# Mutational analysis of a minibinder against a Rothia YbjN domain-containing protein

The target is a YbjN domain-containing protein from Rothia.

Target sequence: MGFFDSALAPAAALQPLTAERLQQALTRLEVNCDEEGGNLIAQFEQGYFFFLLMGKGQLLNIRGTWRGSLPADKLPAASAFAESWNREMVLPKTYPTVFEQDSQQLVIMMAETNYPTGAGLTDEQLDELLSTGISAGLNVFEALNQNLGEA

Starting binder sequence: SNNFIIFYLKIDFFDFEYPDPEEAKKLIKDMVEDVKELIDSFVKDKEEAEKMKKAVEEAKEKVLKGEKIGSVTVQIAEDKEKDTEQYKLTIN

Predicted structure:
Amino acid sequence: MGFFDSALAPAAALQPLTAERLQQALTRLEVNCDEEGGNLIAQFEQGYFFFLLMGKGQLLNIRGTWRGSLPADKLPAASAFAESWNREMVLPKTYPTVFEQDSQQLVIMMAETNYPTGAGLTDEQLDELLSTGISAGLNVFEALNQNLGEA
Amino acid sequence: SNNFIIFYLKIDFFDFEYPDPEEAKKLIKDMVEDVKELIDSFVKDKEEAEKMKKAVEEAKEKVLKGEKIGSVTVQIAEDKEKDTEQYKLTIN
Repeated sequence: MGFFDSALAPAAALQPLTAERLQQALTRLEVNCDEEGGNLIAQFEQGYFFFLLMGKGQLLNIRGTWRGSLPADKLPAASAFAESWNREMVLPKTYPTVFEQDSQQLVIMMAETNYPTGAGLTDEQLDELLSTGISAGLNVFEALNQNLGEA
Repeated sequence: SNNFIIFYLKIDFFDFEYPDPEEAKKLIKDMVEDVKELIDSFVKDKEEAEKMKKAVEEAKEKVLKGEKIGSVTVQIAEDKEKDTEQYKLTIN
């Protein structure tokens, strides 16, 4: 009876993901967070991330929002960027959405990473998921900044 | 750049074609409860929060009955300078 790859997944260390563990992990990563209604937000120059624990701990959603915006007539270009990213890159899932500001419609870009966490995880696994999700989102935002204003 | 903090949440009901439909239903119910809690935490106007939660609950019930609702999107934008909020709920 073999043990399922015990060197990669020590079973004794798997713990349920909770809001407290999520906050502790972000503190270990030195990510500055505010707490808003039990949910954590981290702000960066390029964008900001909500960290959402959903499905009673079954999903960790790292939901990034690009700080820039595009005018509504740039939606096709934003969609093409997102489609290209999603085909070529493992993370994050990128997509445009439309937001109204001062009676004008703006294109906002989202960068989202979802992890199945229902079986629990170690602190090391949690730190890796968070670090990877944040880095992947920041890469999207930086690519968007580089494309802003270029034809 | 803009002066808004935008909370954007999309529940995509379409992607959950699990082999176990009861597990899919349970996850949908749990995620809808999460969305209602997020509405309460972000929406300052209590009457508006209740309207949005009711709409999300109704969308959940339609999906559980097999109606073709692909997603529910909640957008909340906070203007930090004016201390005001804008809300939008979209059902597709």

All structures and outcomes come from computational prediction, and none is confirmed by experiment.

## M31→A and A77→M

Combining M31→A in binder helix 1 with A77→M in strand 2 leaves predicted binding about unchanged. Alanine gives up the contacts of M31 with target M54 and L59, and binder L9 and D30 also lose packing nearby. The longer M77 keeps target F99 and reaches Q101. These changes may offset each other or may each matter little. The starting design remains the running best.

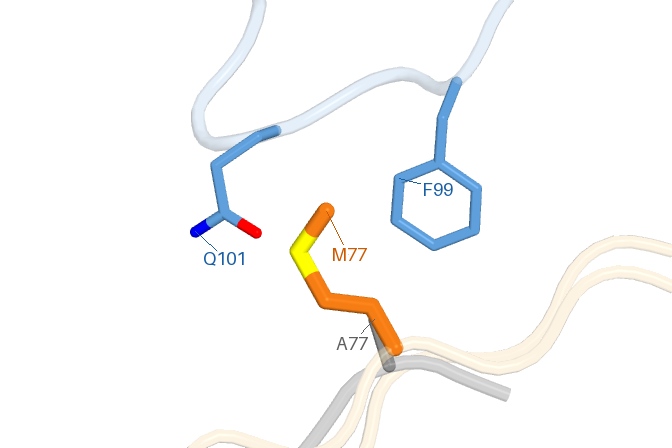
Binder A77→M beside target F99 and Q101, with the old side chain in gray, the new one in orange and target residues in blue. Throughout, dashed lines are the polar contacts of just the one model drawn; the text goes by what most predictions agree on, which may be fewer bonds.

## K10→E and L38→M

The variant with K10→E in strand 1 and L38→M in helix 1 is level with the running best by the score and is not kept. Reversing the charge at position 10 trades a marginal contact with target R63 for one with K93. Binder L38 only grazes target N39 and L52, whereas methionine rests against L52 and M54, without net benefit to the pair.

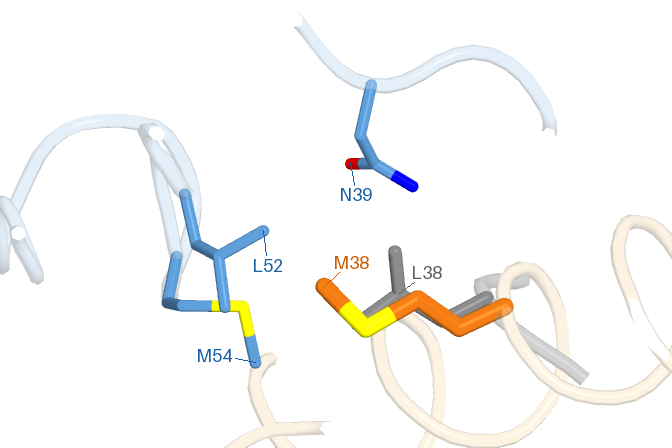
Binder L38→M with target N39, L52 and M54.

## D30→W and Q75→N

With D30→W in helix 1 and Q75→N in strand 2, the binder is about as likely to bind, by the model. Tryptophan forfeits the salt bridge to target K56 but still covers G55 and K56 and adds Q58. Binder N75 replaces a hydrogen bond to the target V98 backbone with one to T97 and meets F99. Neither mutation is retained.

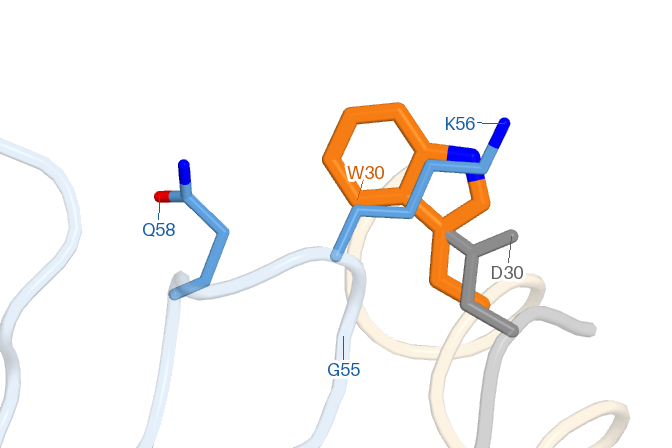
Binder D30→W with target G55, K56 and Q58.

## E78→H

E78→H in strand 2 is computed to be neutral and is set aside. Binder E78 lies near the similarly negative target E36, and histidine replaces that pairing with a hydrogen bond. Any local gain may be canceled elsewhere, since binder D30 loses its salt bridge to target K56 and binder S41 leaves target G37.

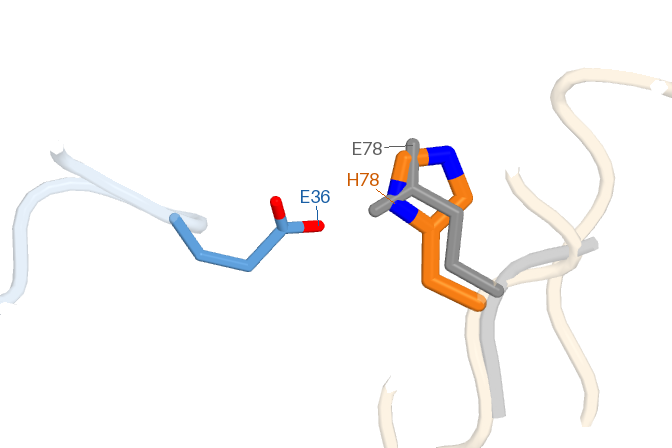
Binder E78→H next to target E36.

## D34→L

Predicted binding is reduced by D34→L in helix 1, so aspartate stays. Binder D34 lies against target M54 and hydrogen-bonds to the G55 backbone. A leucine side chain cannot form that bond, which may help position the helix. The model cannot place this variant reliably, so its new contacts are unknown.

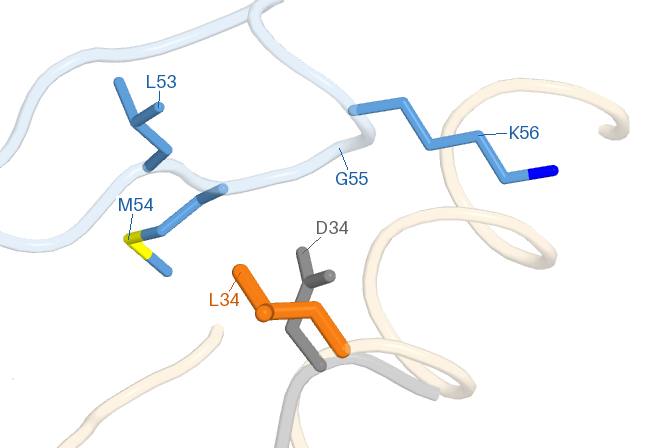
Binder D34→L with target L53, M54, G55 and K56.

## I6→L and Y8→T

Together, I6→L and Y8→T in strand 1 are computed to be favorable, and this variant becomes the running best. Both positions keep their backbone hydrogen bonds, to target Y48 and R63 respectively. Leucine, like isoleucine, sits against the hydrophobic target residues F99 and I108. The smaller T8 retains target M110 but releases Y95 and T97, while binder K10 now meets target Y95 and binder L38 meets target L52. Removing the bulky ring may let the strand settle better, although the contributions of the two mutations cannot be separated.

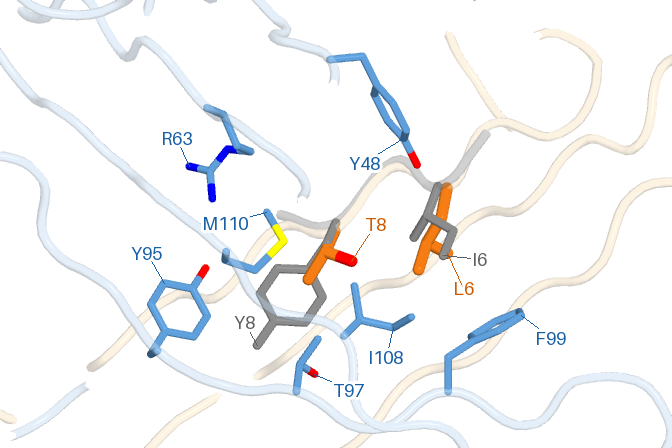
Binder I6→L and Y8→T among target Y48, R63, Y95, T97, F99, I108 and M110.

## I5→M

The strand 1 variant I5→M is inferior by the score and is discarded. Binder I5 spans target I41, Y48 and F50, whereas methionine misses F50. A salt bridge between binder D15 and target K93 also disappears. The branched isoleucine, which favors strands, probably fills this largely aromatic patch better than a flexible, linear side chain.

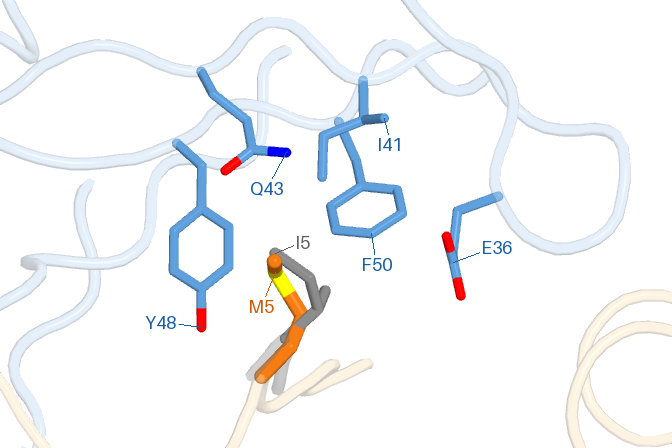
Binder I5→M with target E36, I41, Q43, Y48 and F50.

## F42→M

F42→M in helix 1 leaves predicted binding essentially unchanged and is not adopted. The phenylalanine ring contacts target E36, G37, N39 and F50, while methionine keeps only N39 and F50. A nonaromatic hydrophobic residue therefore appears adequate here, even without reaching target E36 and G37.

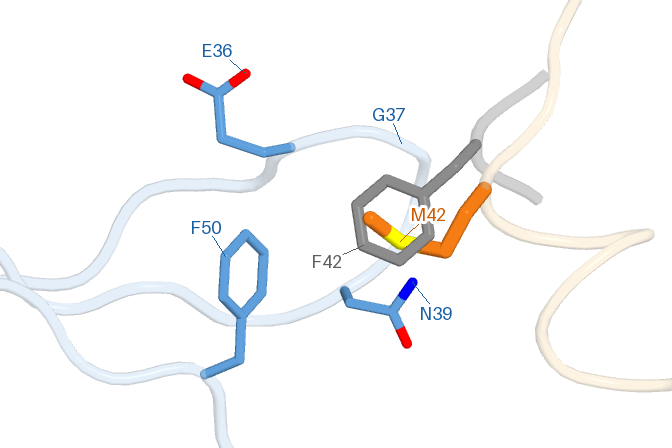
Binder F42→M with target E36, G37, N39 and F50.

## F4→Y and F42→M

Pairing F4→Y in strand 1 with F42→M in helix 1 is also computed to be neutral, and the running best stands. Tyrosine preserves the contact of F4 with target Q101 and adds F99. Binder M42 this time touches target E36, G37 and F50 but not N39, making F50 the partner common to both methionine variants.

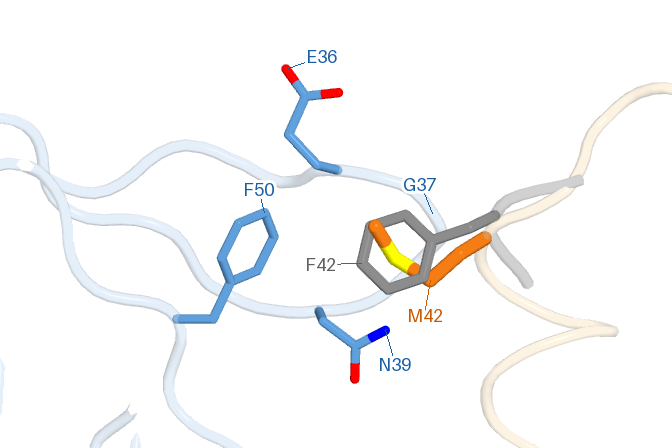
Binder F42→M, from the paired variant, near target E36, G37, N39 and F50.

## F4→H and Q75→A

A binder carrying F4→H in strand 1 and Q75→A in strand 2 is much less likely to bind, by the model, and both mutations are dropped. Histidine stays against target Q101 and gains a hydrogen bond to it, plus a backbone hydrogen bond with Y48. Alanine loses both the hydrogen bond of Q75 to target T97 and its contact with F99. Binder I5 also separates from target Y48. Truncating Q75 is a plausible cause, but the more polar residue at position 4 may contribute.

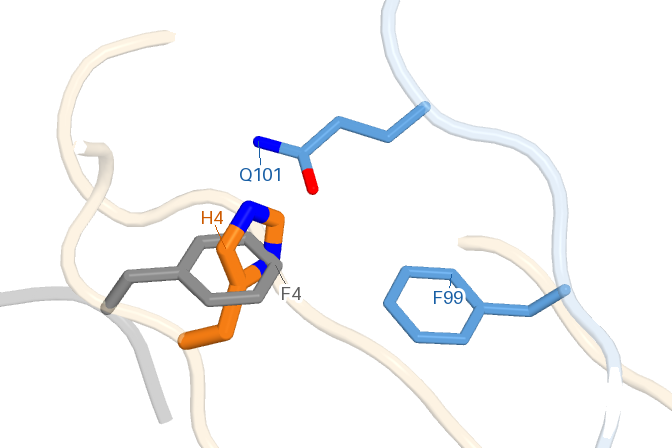
Binder F4→H with target F99 and Q101.

## L9→Q

Predicted binding is improved by L9→Q in strand 1, which joins L6 and T8 in the running best. Leucine merely leans on target R63, whereas glutamine hydrogen-bonds to it. A polar amide likely suits the charged arginine better than a hydrocarbon does. The gain comes despite binder L38 loosening from target L52.

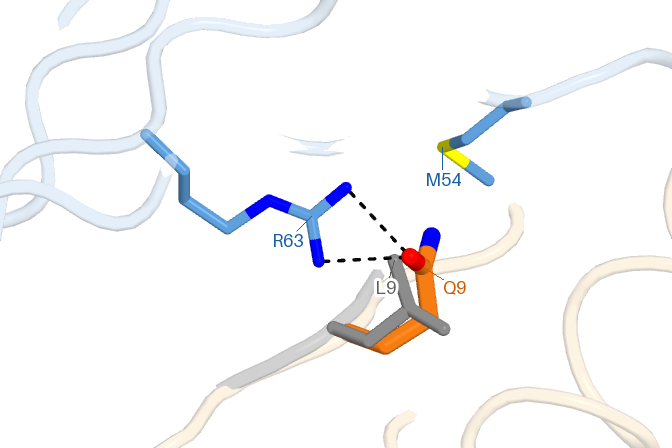
Binder L9→Q with target M54 and R63.

## F42→D and K88→Q

The combination of F42→D in helix 1 and K88→Q in strand 3 is computed to be unfavorable and is not kept. Aspartate holds none of the ring's contacts, plausibly because a short acid suits neither target F50 nor the acidic E36. Where K88 only skims the target, glutamine hydrogen-bonds to the V98 and E100 backbones and meets F99. However, the binder shifts position, and its Q9 loses the hydrogen bond to target R63.

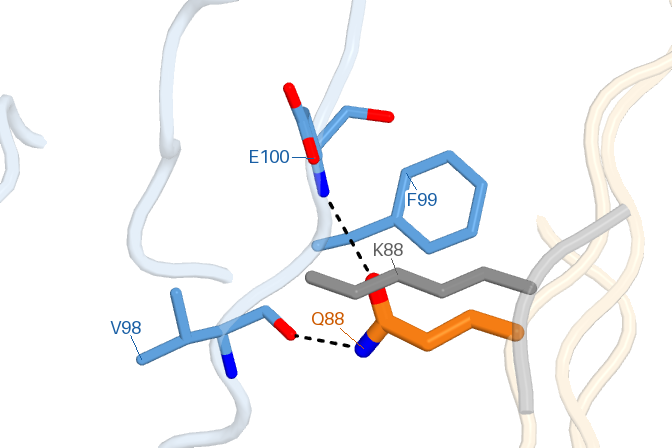
Binder K88→Q with target V98, F99 and E100.

## F4→L and E78→H

By the score, F4→L in strand 1 with E78→H in strand 2 is comparable to the running best, which stays in place. Leucine retains only faint contact with target F99 and Q101, suggesting that the ring at position 4 is dispensable. Histidine again replaces the like-charge pairing with a hydrogen bond to target E36, but binder K80 loses its salt bridge to that residue.

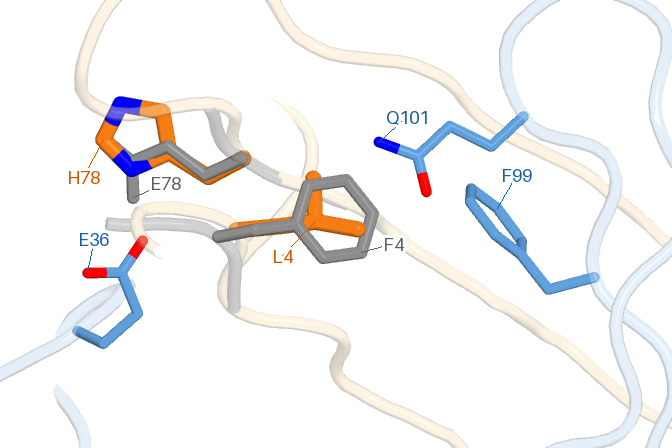
Binder F4→L and E78→H with target E36, F99 and Q101.

## T8→V and F42→L

T8→V in strand 1 and F42→L in helix 1 sharply reduce predicted binding and are rejected. Valine lacks the threonine hydroxyl but preserves the backbone hydrogen bond to target R63 and the contact with M110. Binder L42 touches only target E36, losing G37, N39 and F50. The contacts point toward position 42, although neither mutation is tested alone.

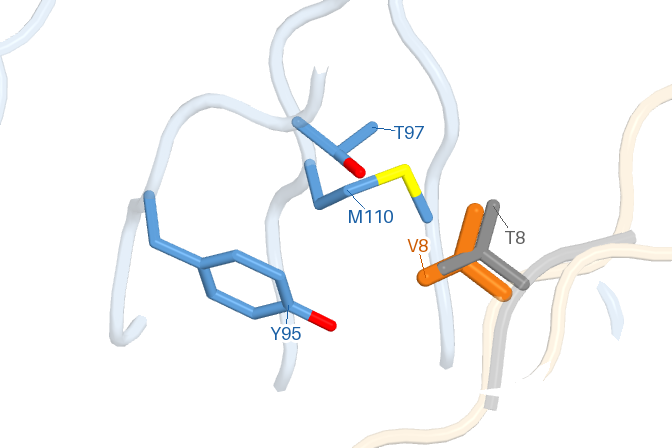
Binder T8→V with target Y95, T97 and M110.

## T8→P

The strand 1 variant T8→P is far inferior by the score, so threonine remains. The backbone hydrogen bond to target R63 and the contact with M110 persist, yet the binder moves on the target. Binder F7 leaves target L52, and binder F42 leaves target N39 and F50. Proline restricts the backbone and probably distorts the strand, with effects that spread across the interface.

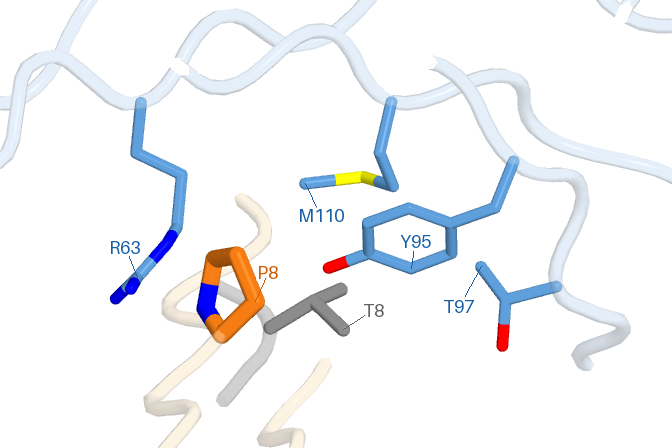
Binder T8→P with target R63, Y95, T97 and M110.

## L6→S and L38→Y

L6→S in strand 1 with L38→Y in helix 1 is computed to be strongly unfavorable and is not carried forward. The predicted complex is too uncertain to assign contacts. Serine would remove the hydrophobic bulk facing target F99 and I108, and tyrosine might crowd a site where L38 only brushes target N39, L52 and M54. Either could be responsible.

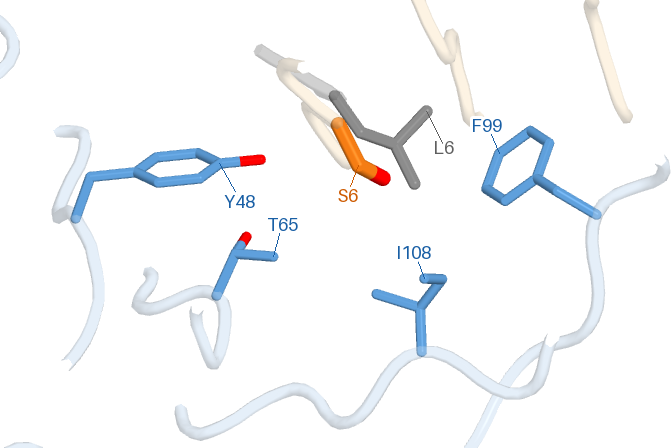
Binder L6→S with target Y48, T65, F99 and I108.

## L6→M and A77→V

With L6→M in strand 1 and A77→V in strand 2, the binder is far less likely to bind, by the model, and neither mutation is kept. Their own contacts do not explain this: M6 still engages target Y48, F99 and I108, and V77 still meets F99. Elsewhere, binder F42 loses target F50 and binder Q75 loses target F99, suggesting that the altered shapes disturb packing indirectly.

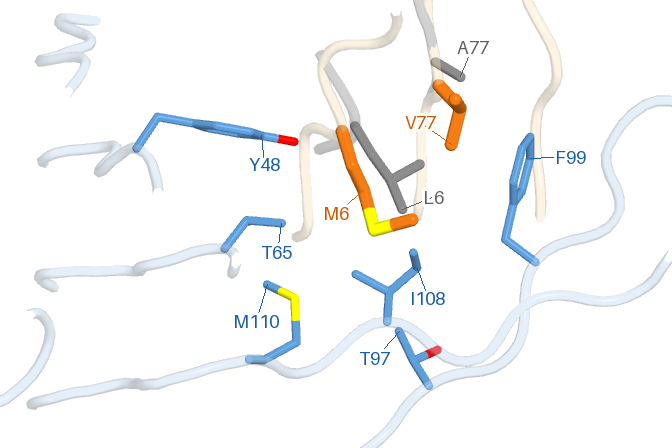
Binder L6→M and A77→V among target Y48, T65, T97, F99, I108 and M110.

## Final design: I6→L, Y8→T and L9→Q

The best design overall carries I6→L, Y8→T and L9→Q, all in strand 1. It is far superior to the starting design by the score, and its interface is predicted with confidence.

Final binder sequence: SNNFILFTQKIDFFDFEYPDPEEAKKLIKDMVEDVKELIDSFVKDKEEAEKMKKAVEEAKEKVLKGEKIGSVTVQIAEDKEKDTEQYKLTIN

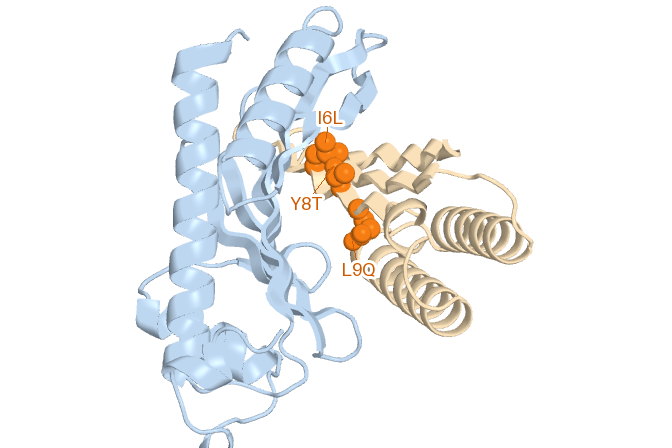
The final complex, with the target in pale blue, the binder in pale orange and side chains that differ from the start as orange spheres.

## What the predictions favor

The predictions favor an interface built on binder strand 1, with backbone hydrogen bonds from positions 6 and 8 to target Y48 and R63. Hydrophobic binder residues I5 and F7 cover target I41, Y48, F50 and L52. Leucine at 6, facing target F99 and I108, is favored together with a compact threonine at 8, facing M110. Position 9 prefers glutamine, a hydrogen-bond partner for target R63, over leucine.

In helix 1, position 42 calls for a hydrophobic side chain that reaches target F50, as phenylalanine and methionine do. Every variant seen to lose an F50 contact from binder position 5 or 42 has reduced predicted binding. Polar side chains appear worth preserving at binder 34, for the target G55 backbone, and at binder 75, for target T97. Binder positions 4, 30 and 78 seem more permissive, and added contacts there bring no computed gain in the variants tried.

The predictions disfavor methionine at binder position 5, proline at 8 and leucine at 34. Paired mutations also argue, less conclusively, against serine or methionine at 6, aspartate or leucine at 42, and alanine at 75.